# Fitting an Antibody Fv to an Acidic Helix and Its Neighboring Loop

The target is a JAB domain-containing protein from Actinomycetota, possibly one domain of a longer chain. JAB domains are best known as a family that includes metal-dependent deubiquitinating enzymes.

Target sequence: MVVIPAEVRAQLVAHSEREAPNEACGLVLFREDRAQRYEPGRNAASSPYRFELEFDDPEIWFAEDDGYELAVFHSHVSAPARPSRTDVENIGLWEGKPYLVYSIHRDDLAAFRIEDGRIEELPVTR

The binder is an antibody Fv, a VH paired with a VL, and residues are numbered sequentially along each chain.

Starting design: VH: QVQLQESGPGLVAPSQSLSITCTVSGFSLTSFGVNWVRQPPGKGLEWLGMILTAGTTRYNSALKSRLSISKDNSKSQVFLKMNSLHTDDTARYYCARANKPIIRYWGQGTTVTVSS VL: DIVLTQSPASLSASVGETVTITCRASGNINNRLAWYQQKQGKSPQLLVYYASFLLDGVPSRFSGSGSGTQYSLKINSLQPDDFGSYYCQHFGSSSSTFGGGTKLEIK

Structure prediction before any mutation:
Amino acid sequence: MVVIPAEVRAQLVAHSEREAPNEACGLVLFREDRAQRYEPGRNAASSPYRFELEFDDPEIWFAEDDGYELAVFHSHVSAPARPSRTDVENIGLWEGKPYLVYSIHRDDLAAFRIEDGRIEELPVTR
Amino acid sequence: QVQLQESGPGLVAPSQSLSITCTVSGFSLTSFGVNWVRQPPGKGLEWLGMILTAGTTRYNSALKSRLSISKDNSKSQVFLKMNSLHTDDTARYYCARANKPIIRYWGQGTTVTVSS
Amino acid sequence: DIVLTQSPASLSASVGETVTITCRASGNINNRLAWYQQKQGKSPQLLVYYASFLLDGVPSRFSGSGSGTQYSLKINSLQPDDFGSYYCQHFGSSSSTFGGGTKLEIK
Repeated sequence: MVVIPAEVRAQLVAHSEREAPNEACGLVLFREDRAQRYEPGRNAASSPYRFELEFDDPEIWFAEDDGYELAVFHSHVSAPARPSRTDVENIGLWEGKPYLVYSIHRDDLAAFRIEDGRIEELPVTR
Repeated sequence: QVQLQESGPGLVAPSQSLSITCTVSGFSLTSFGVNWVRQPPGKGLEWLGMILTAGTTRYNSALKSRLSISKDNSKSQVFLKMNSLHTDDTARYYCARANKPIIRYWGQGTTVTVSS
Repeated sequence: DIVLTQSPASLSASVGETVTITCRASGNINNRLAWYQQKQGKSPQLLVYYASFLLDGVPSRFSGSGSGTQYSLKINSLQPDDFGSYYCQHFGSSSSTFGGGTKLEIK
């Protein structure tokens, strides 16, 4: 399970709305099971159907050395808040890590763990 | 303090198998993936593969038929196995931890000589 | 698969000079490139990540630049401690590759 405070959720939503119709993406930084911060990224794919996460300041990748767990976030415009087949196929370095999806049109945020093509939903609380 | 240390056989005969153990400390294998890189004497670095936190492996496509990477999270160990050795496999073998895509922390490496 | 071509393969320079090492990718790698320094007998050490960002603690006389398929590492005011080998590395989502290396010898 993961705890997403209202202020963090608001940042995810705002970023998703700004980037639409392209997918927004970024990192949510967790301590234990609680989101501490959202770091918005840039979608290098510039696509409404997939994402390729980049940062203008990639020092964020070293936040893991400060005790953070990094969770990838991306948005869907109208699709459900659930990893697509493309997301599962392109899981890469995120396998076994928390994975967050927000659906703009459904106003729904969900969290998952993806391993060996299997999707486990993680309960989200505020 | 993040540390990685490789331990290997030193000398191995051609056609045999190589096994190297990477022992890590200062971090958990459930939180970080580990990469393997080798360097033949006097030559450049060659990426061999990696193992992710969930145990998924990725390999250098030119070598993948001979490589196997595994780990034991409770022992803080990552294992590299390479089959059907040739003398060209003589190299210093490194394990390294990445901060997601960026390799940052390296072991000291262990030299493996493949010779009759 | 991405192939990285480093040049020059070796170079000699004096203390105080400025040197530039280049790395050319076989396809667009979108700044997913790192630079490493390796002193003889030692493990590689990360200098630059994402083409242009210095790892904390790396002297500011090092700088990385480039985009697309062409990348460079520049060392201003070369110091005796800078000799060794330098490698570029492309890091993809599920694989990685290194350039062939550049040996920097200091007179």

The Fv sits over two neighboring pieces of the target. One is a helical stretch running from P58 to D65, which offers greasy surface (P58, W61, F62) alongside acid (E59, E64, D65). The other is a loop from G92 to K97, with L93 and W94 near its start and E95 further along.

VH covers most of this. In CDR-H3, R97 and R104 form salt bridges with target D65, N99 hydrogen-bonds to that same aspartate and rests on F62, and K100, P101 and I102 cover W61 and its surroundings. In CDR-H2, M50 and L52 lie against L93, while A54 and T56 meet E95. VL adds Y49, Y50, F53 and L55 around P58 and F62, and R32 pairs with acidic E52 and E54.

The structures and the outcomes below are all computed: each verdict on binding reflects how a structure prediction model rated the modelled interface, not a measurement. Each candidate was built on the current lead, which moved only when a candidate was predicted to do better.

## The G92–L93 edge and the W61 patch

The first candidate carried the VL change S93I, in CDR-L3. The serine had only slight contact with target G92 and L93. Given S93I, the model would expect binding that is improved, and the change was carried forward. The isoleucine touches the same two residues just as lightly, and a hydrogen bond from VH T53 to the backbone of E95 disappears. A greasier side chain may suit the neighborhood of L93, but the contacts explain little of the gain.

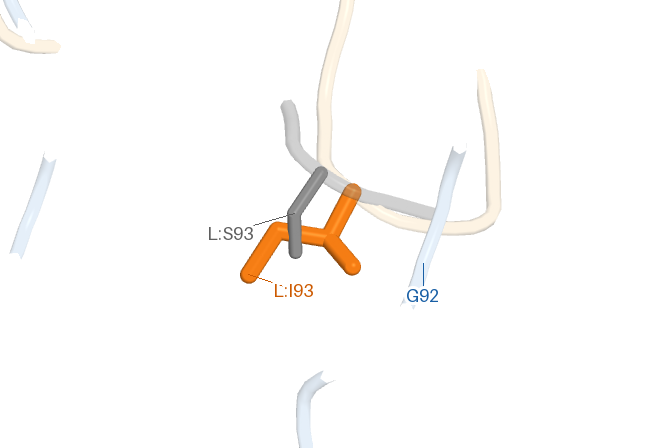
VL S93I beside target G92, with the old side chain in gray, the new one in orange and the target in blue. The close-ups each come from a single predicted structure, whose polar contacts are dashed; the text counts only contacts that most of the models share.

Next came VH K100H, in CDR-H3. The lysine lay against target W61, L93 and W94 and formed a salt bridge with E64, though it also sat near the like-charged K97. For K100H, the model expects binding to fall, so S93I alone stayed in the lead. The histidine covers the same three residues but lacks the salt bridge, and neighboring P101 loses its contact with W61. Losing a full positive charge beside E64 is a plausible reason.

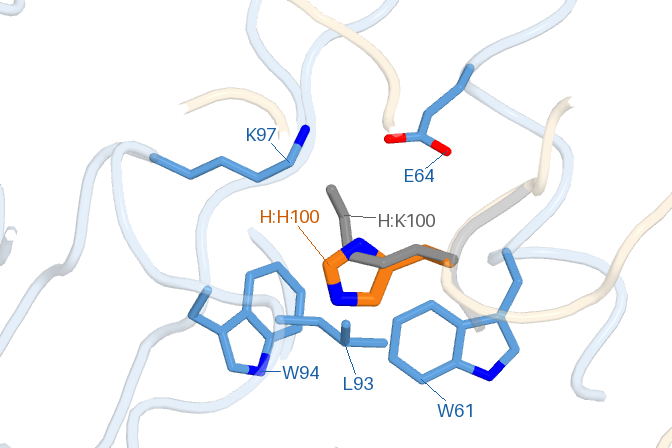
VH K100H among target W61, E64, L93, W94 and K97.

## The P58 corner and the F62–D65 helix face

The VL change F53L, in CDR-L2, replaced a phenylalanine resting against target D57 and P58. In this binder, F53L sharply reduces predicted binding, and the lead was unchanged. The model could not place the leucine with confidence, so there are no new contacts to read. The likely loss is the broad, flat aromatic face against the proline.

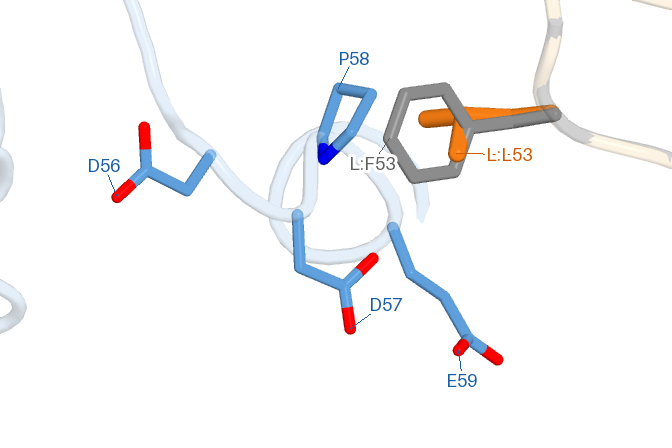
VL F53L laid onto the earlier design's pose, near target D56, D57, P58 and E59.

VH N99S, in CDR-H3, altered a residue that both touched target F62 and hydrogen-bonded to D65. Applied to the current lead, N99S strongly disfavors binding in the model's view, and it was dropped. The serine has no reliably modelled position. It is polar too, but shorter, and probably reaches F62 and D65 less well.

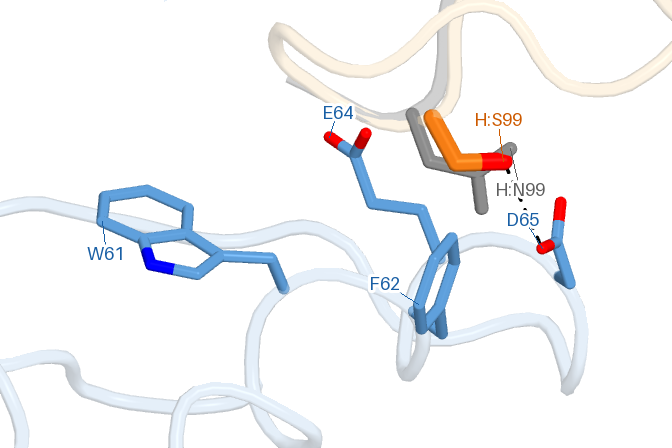
VH N99S near target W61, F62, E64 and D65.

## The G92–E95 loop under VH

VH L52Y, in CDR-H2, exchanged a leucine seated on target L93 for a larger aromatic. L52Y, applied to this binder, is predicted to yield a binder of the target equivalent to the current lead, which kept its leucine. The tyrosine still covers L93 and adds G92, while VL R32 loses its salt bridge with E52. Either side chain seems greasy enough to cover L93.

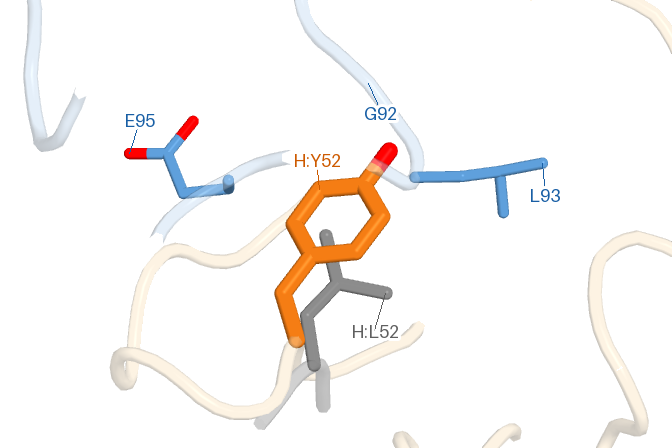
VH L52Y near target G92, L93 and E95.

VH A54R, also in CDR-H2, put a long, positively charged side chain where a small alanine had nestled against target E95 and E115. Given A54R, the model would expect binding that is greatly diminished, and the alanine stayed. Opposite charges might have been expected to help here, yet the arginine found no confident placement. Its bulk may cost more than its charge can repay.

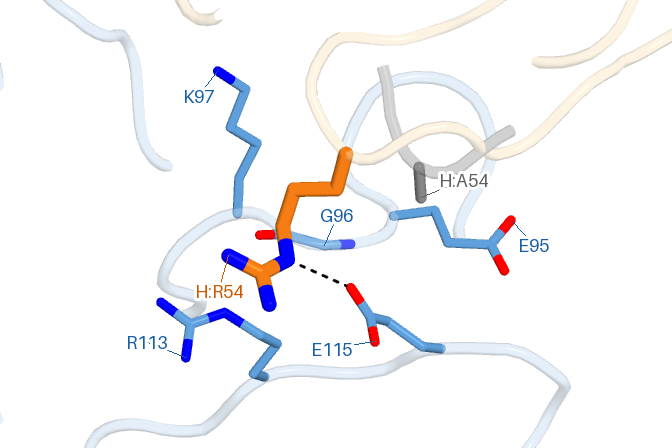
VH A54R near target E95, G96, K97, R113 and E115.

VH G33H, in CDR-H1, started from a glycine with no steady contact to the target. For G33H, the model expects binding to rise, and the histidine joined S93I in the lead. Its side chain hydrogen-bonds to the backbone of L93 and also lies against that residue. VL F53 gains contact with D56, while VH Y105 loses a hydrogen bond to D65 and VL R32 its salt bridge with E52. The likeliest reason is the new polar and ring contact at L93, which outweighs those losses.

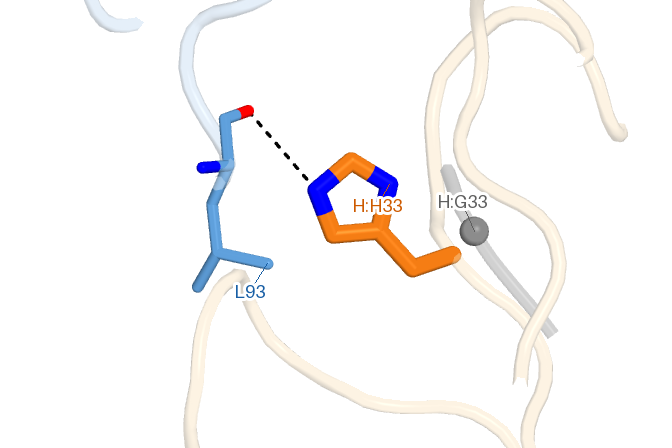
VH G33H beside target L93.

## The D65 end of the helix

VH N99R returned to the asparagine that touches target F62 and hydrogen-bonds to D65, this time with a long, charged replacement. In this binder, N99R sharply reduces predicted binding, leaving the lead as it was. As with serine, the model gave no dependable pose. Positive charge near D65 was evidently not enough, and the arginine may simply be too large for the space.

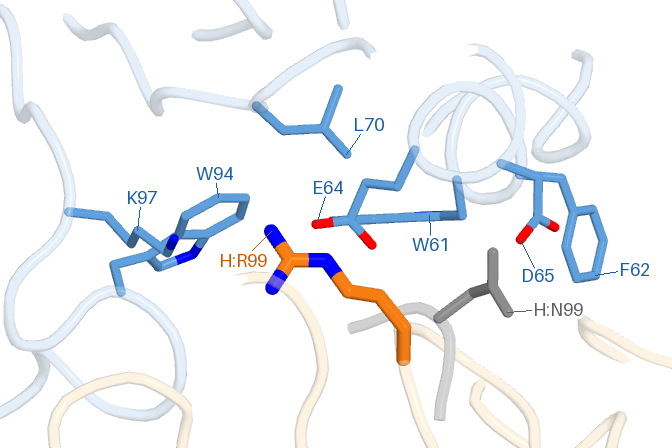
VH N99R laid onto the earlier design's pose, near target W61, F62, E64, D65, L70, W94 and K97.

VH R97L, at the start of CDR-H3, removed an arginine in a salt bridge with target D65. Applied to the current lead, R97L is expected to disfavor binding strongly, and the arginine was retained. The leucine makes no lasting contact. VH F27 and Y105 both pick up contacts with D65, but they don't make up the difference. An uncharged, greasy side chain cannot replace a charge pair with an aspartate.

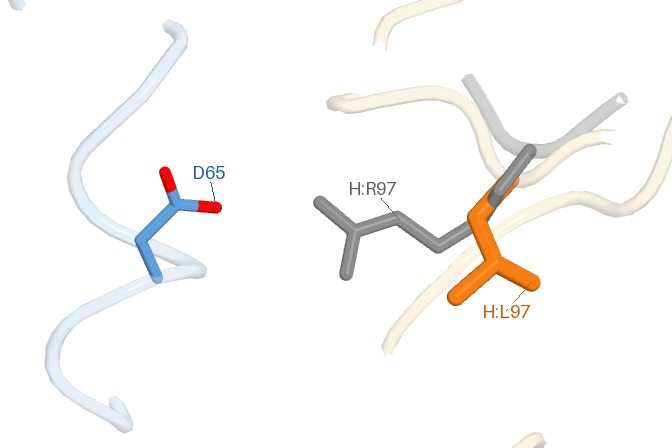
VH R97L near target D65.

## The acidic residues E54 and E95

VL R32S, in CDR-L1, took away an arginine that formed a salt bridge with target E54 and hydrogen-bonded to the backbone of L53. R32S, applied to this binder, is modelled to yield a binder of the target equivalent to the current lead, so the arginine remained. The serine has no steady contact, and VL Y50 loses a hydrogen bond to W61. This salt bridge seems to contribute little overall, perhaps because it lies at an exposed edge.

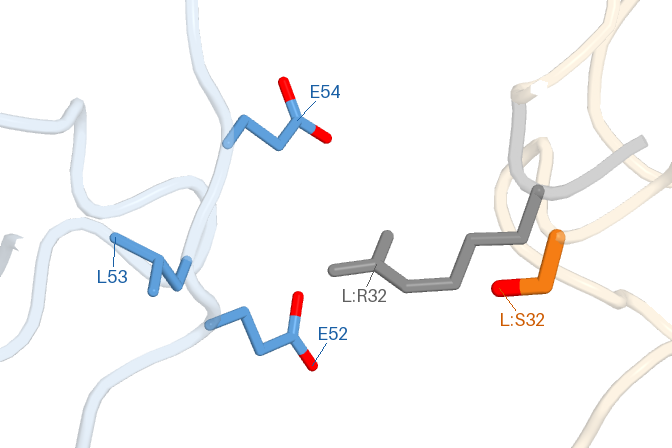
VL R32S near target E52, L53 and E54.

VH R58M, in CDR-H2, replaced an arginine in a salt bridge with target E95. Given R58M, the model would expect binding that is unaltered, and the lead did not change. The methionine settles against G92 instead. One modest contact appears to have been traded for another, charge for greasy surface.

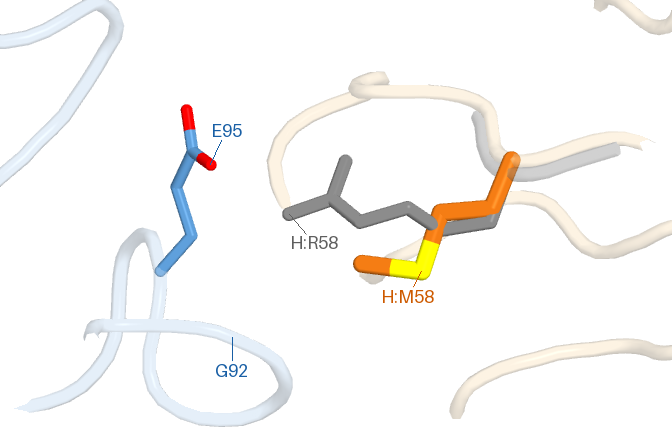
VH R58M near target G92 and E95.

## The P58–F62 surface, from both chains

VL F53V tried a smaller side chain at the phenylalanine that by now touched target D56 and P58. For F53V, the model expects binding to fall, and the phenylalanine stayed. The valine still meets P58 but no longer D56. Less surface, and no aromatic ring, probably accounts for it.

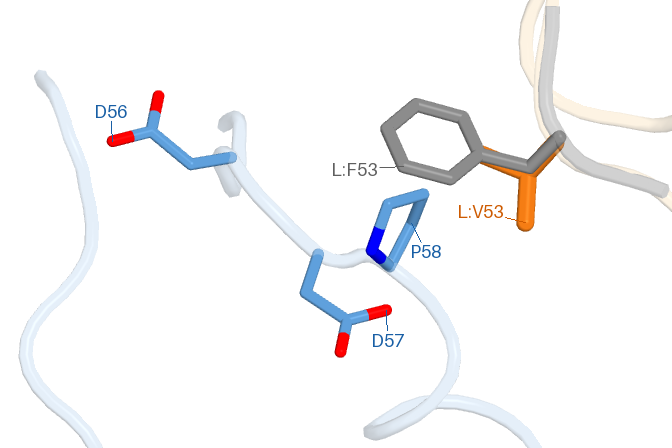
VL F53V near target D56, D57 and P58.

VH I102W, in CDR-H3, enlarged an isoleucine seated on target W61 and F62. In this binder, I102W reduces predicted binding, and it was not kept. The tryptophan only grazes those two residues, while VH P101 and VL Y50 lose their contacts with W61. A few new contacts with E54 and K97 do not compensate. The larger ring probably fits poorly here.

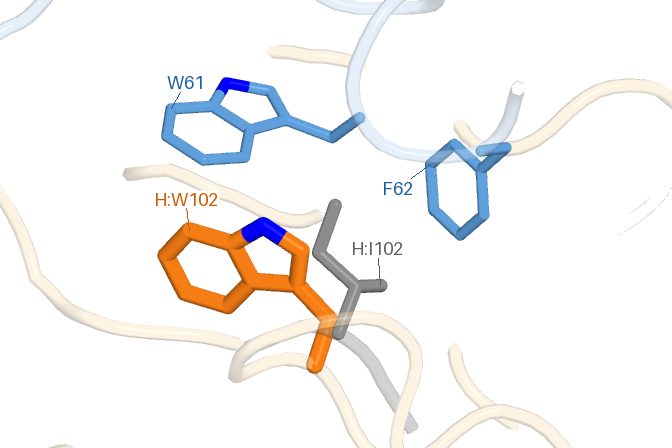
VH I102W against target W61 and F62.

VH R104L, also in CDR-H3, removed an arginine lying against target F62. Applied to the current lead, R104L is predicted to disfavor binding strongly, and the arginine was kept. The leucine could not be placed confidently. Since leucine is greasy too, the missing positive charge near D65 is a reasonable suspect, although the lead showed no steady salt bridge there.

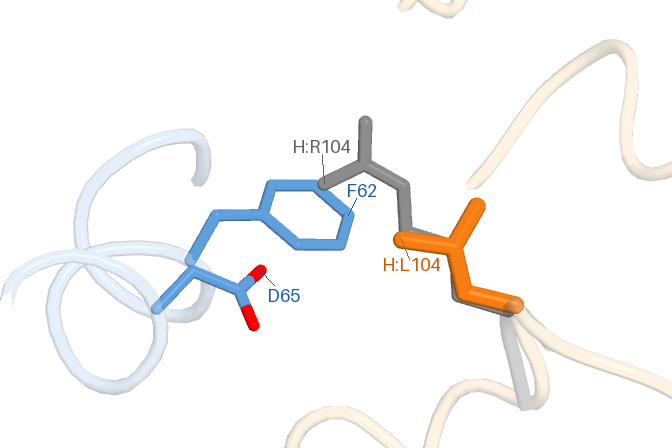
VH R104L laid onto the earlier design's pose, near target F62 and D65.

## The tip of CDR-H3

VH K100H came up a second time, now with H33 in place. The lysine again covered target W61, L93 and W94 and formed a salt bridge with E64, with a hydrogen bond from its backbone to E64 as well. K100H, applied to this binder, is predicted to yield a tighter binder of the target, and it entered the lead. The histidine keeps the three packing contacts and loses both links to E64. Elsewhere, VH S31 and Y105 gain hydrogen bonds to K97 and D65. G33H is the only sequence difference from the first attempt, so the value of this change seems to depend on H33, though the contacts do not show how.

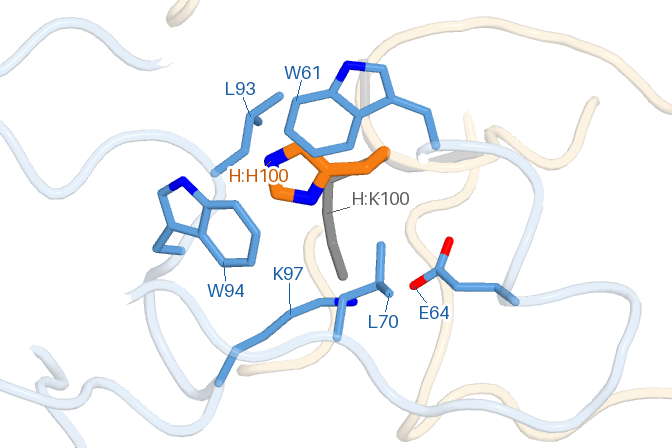
VH K100H among target W61, E64, L70, L93, W94 and K97.

VH P101A, next door, trimmed a proline with only slight contact to target L93. Given P101A, the model would expect binding that is improved, and the alanine was carried forward. It touches L93 as lightly as before, so the contacts do not account for the gain. Alanine does leave the backbone freer than proline, which might let the loop settle better.

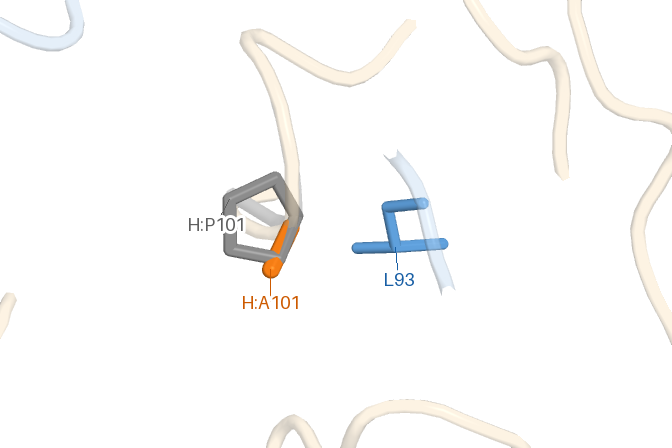
VH P101A beside target L93.

That candidate is the best overall. It combines VL S93I with VH G33H, K100H and P101A, and is predicted to bind far better than the starting design.

Final design: VH: QVQLQESGPGLVAPSQSLSITCTVSGFSLTSFHVNWVRQPPGKGLEWLGMILTAGTTRYNSALKSRLSISKDNSKSQVFLKMNSLHTDDTARYYCARANHAIIRYWGQGTTVTVSS VL: DIVLTQSPASLSASVGETVTITCRASGNINNRLAWYQQKQGKSPQLLVYYASFLLDGVPSRFSGSGSGTQYSLKINSLQPDDFGSYYCQHFGISSSTFGGGTKLEIK

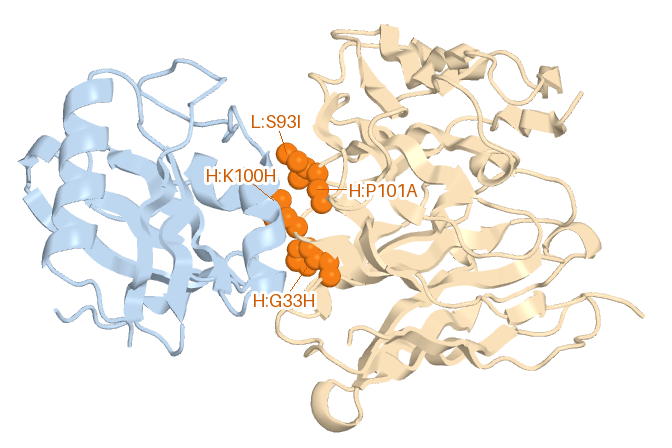
The whole final complex, with the target in pale blue, the binder in pale orange and the changed side chains as orange spheres.

## What this target wants from a binder

The predictions favor a VH that meets the acidic end of the helix with precise polar chemistry. Position 97 needs its arginine for D65, and 104 also favors arginine over leucine. Position 99 favors asparagine: both a shorter serine and a longer arginine were heavily penalized.

Around L93, the predictions favor histidine at VH 33, and either leucine or tyrosine at 52. VH 54 should stay small, even with acids nearby. Over W61 and F62, isoleucine at VH 102 is preferred to tryptophan. At VH 100, histidine is favored only alongside H33; without it, lysine did better.

On VL, position 53 wants phenylalanine against P58, since leucine and valine both fell short. Isoleucine at 93 and alanine at VH 101 are favored too, for reasons the contacts leave unclear.

The acids at the edges are more forgiving. Losing the arginine at VL 32 or VH 58 made no predicted difference, so a salt bridge is not valuable everywhere. What to avoid is adding bulk where the fit is close, or removing charge that faces D65.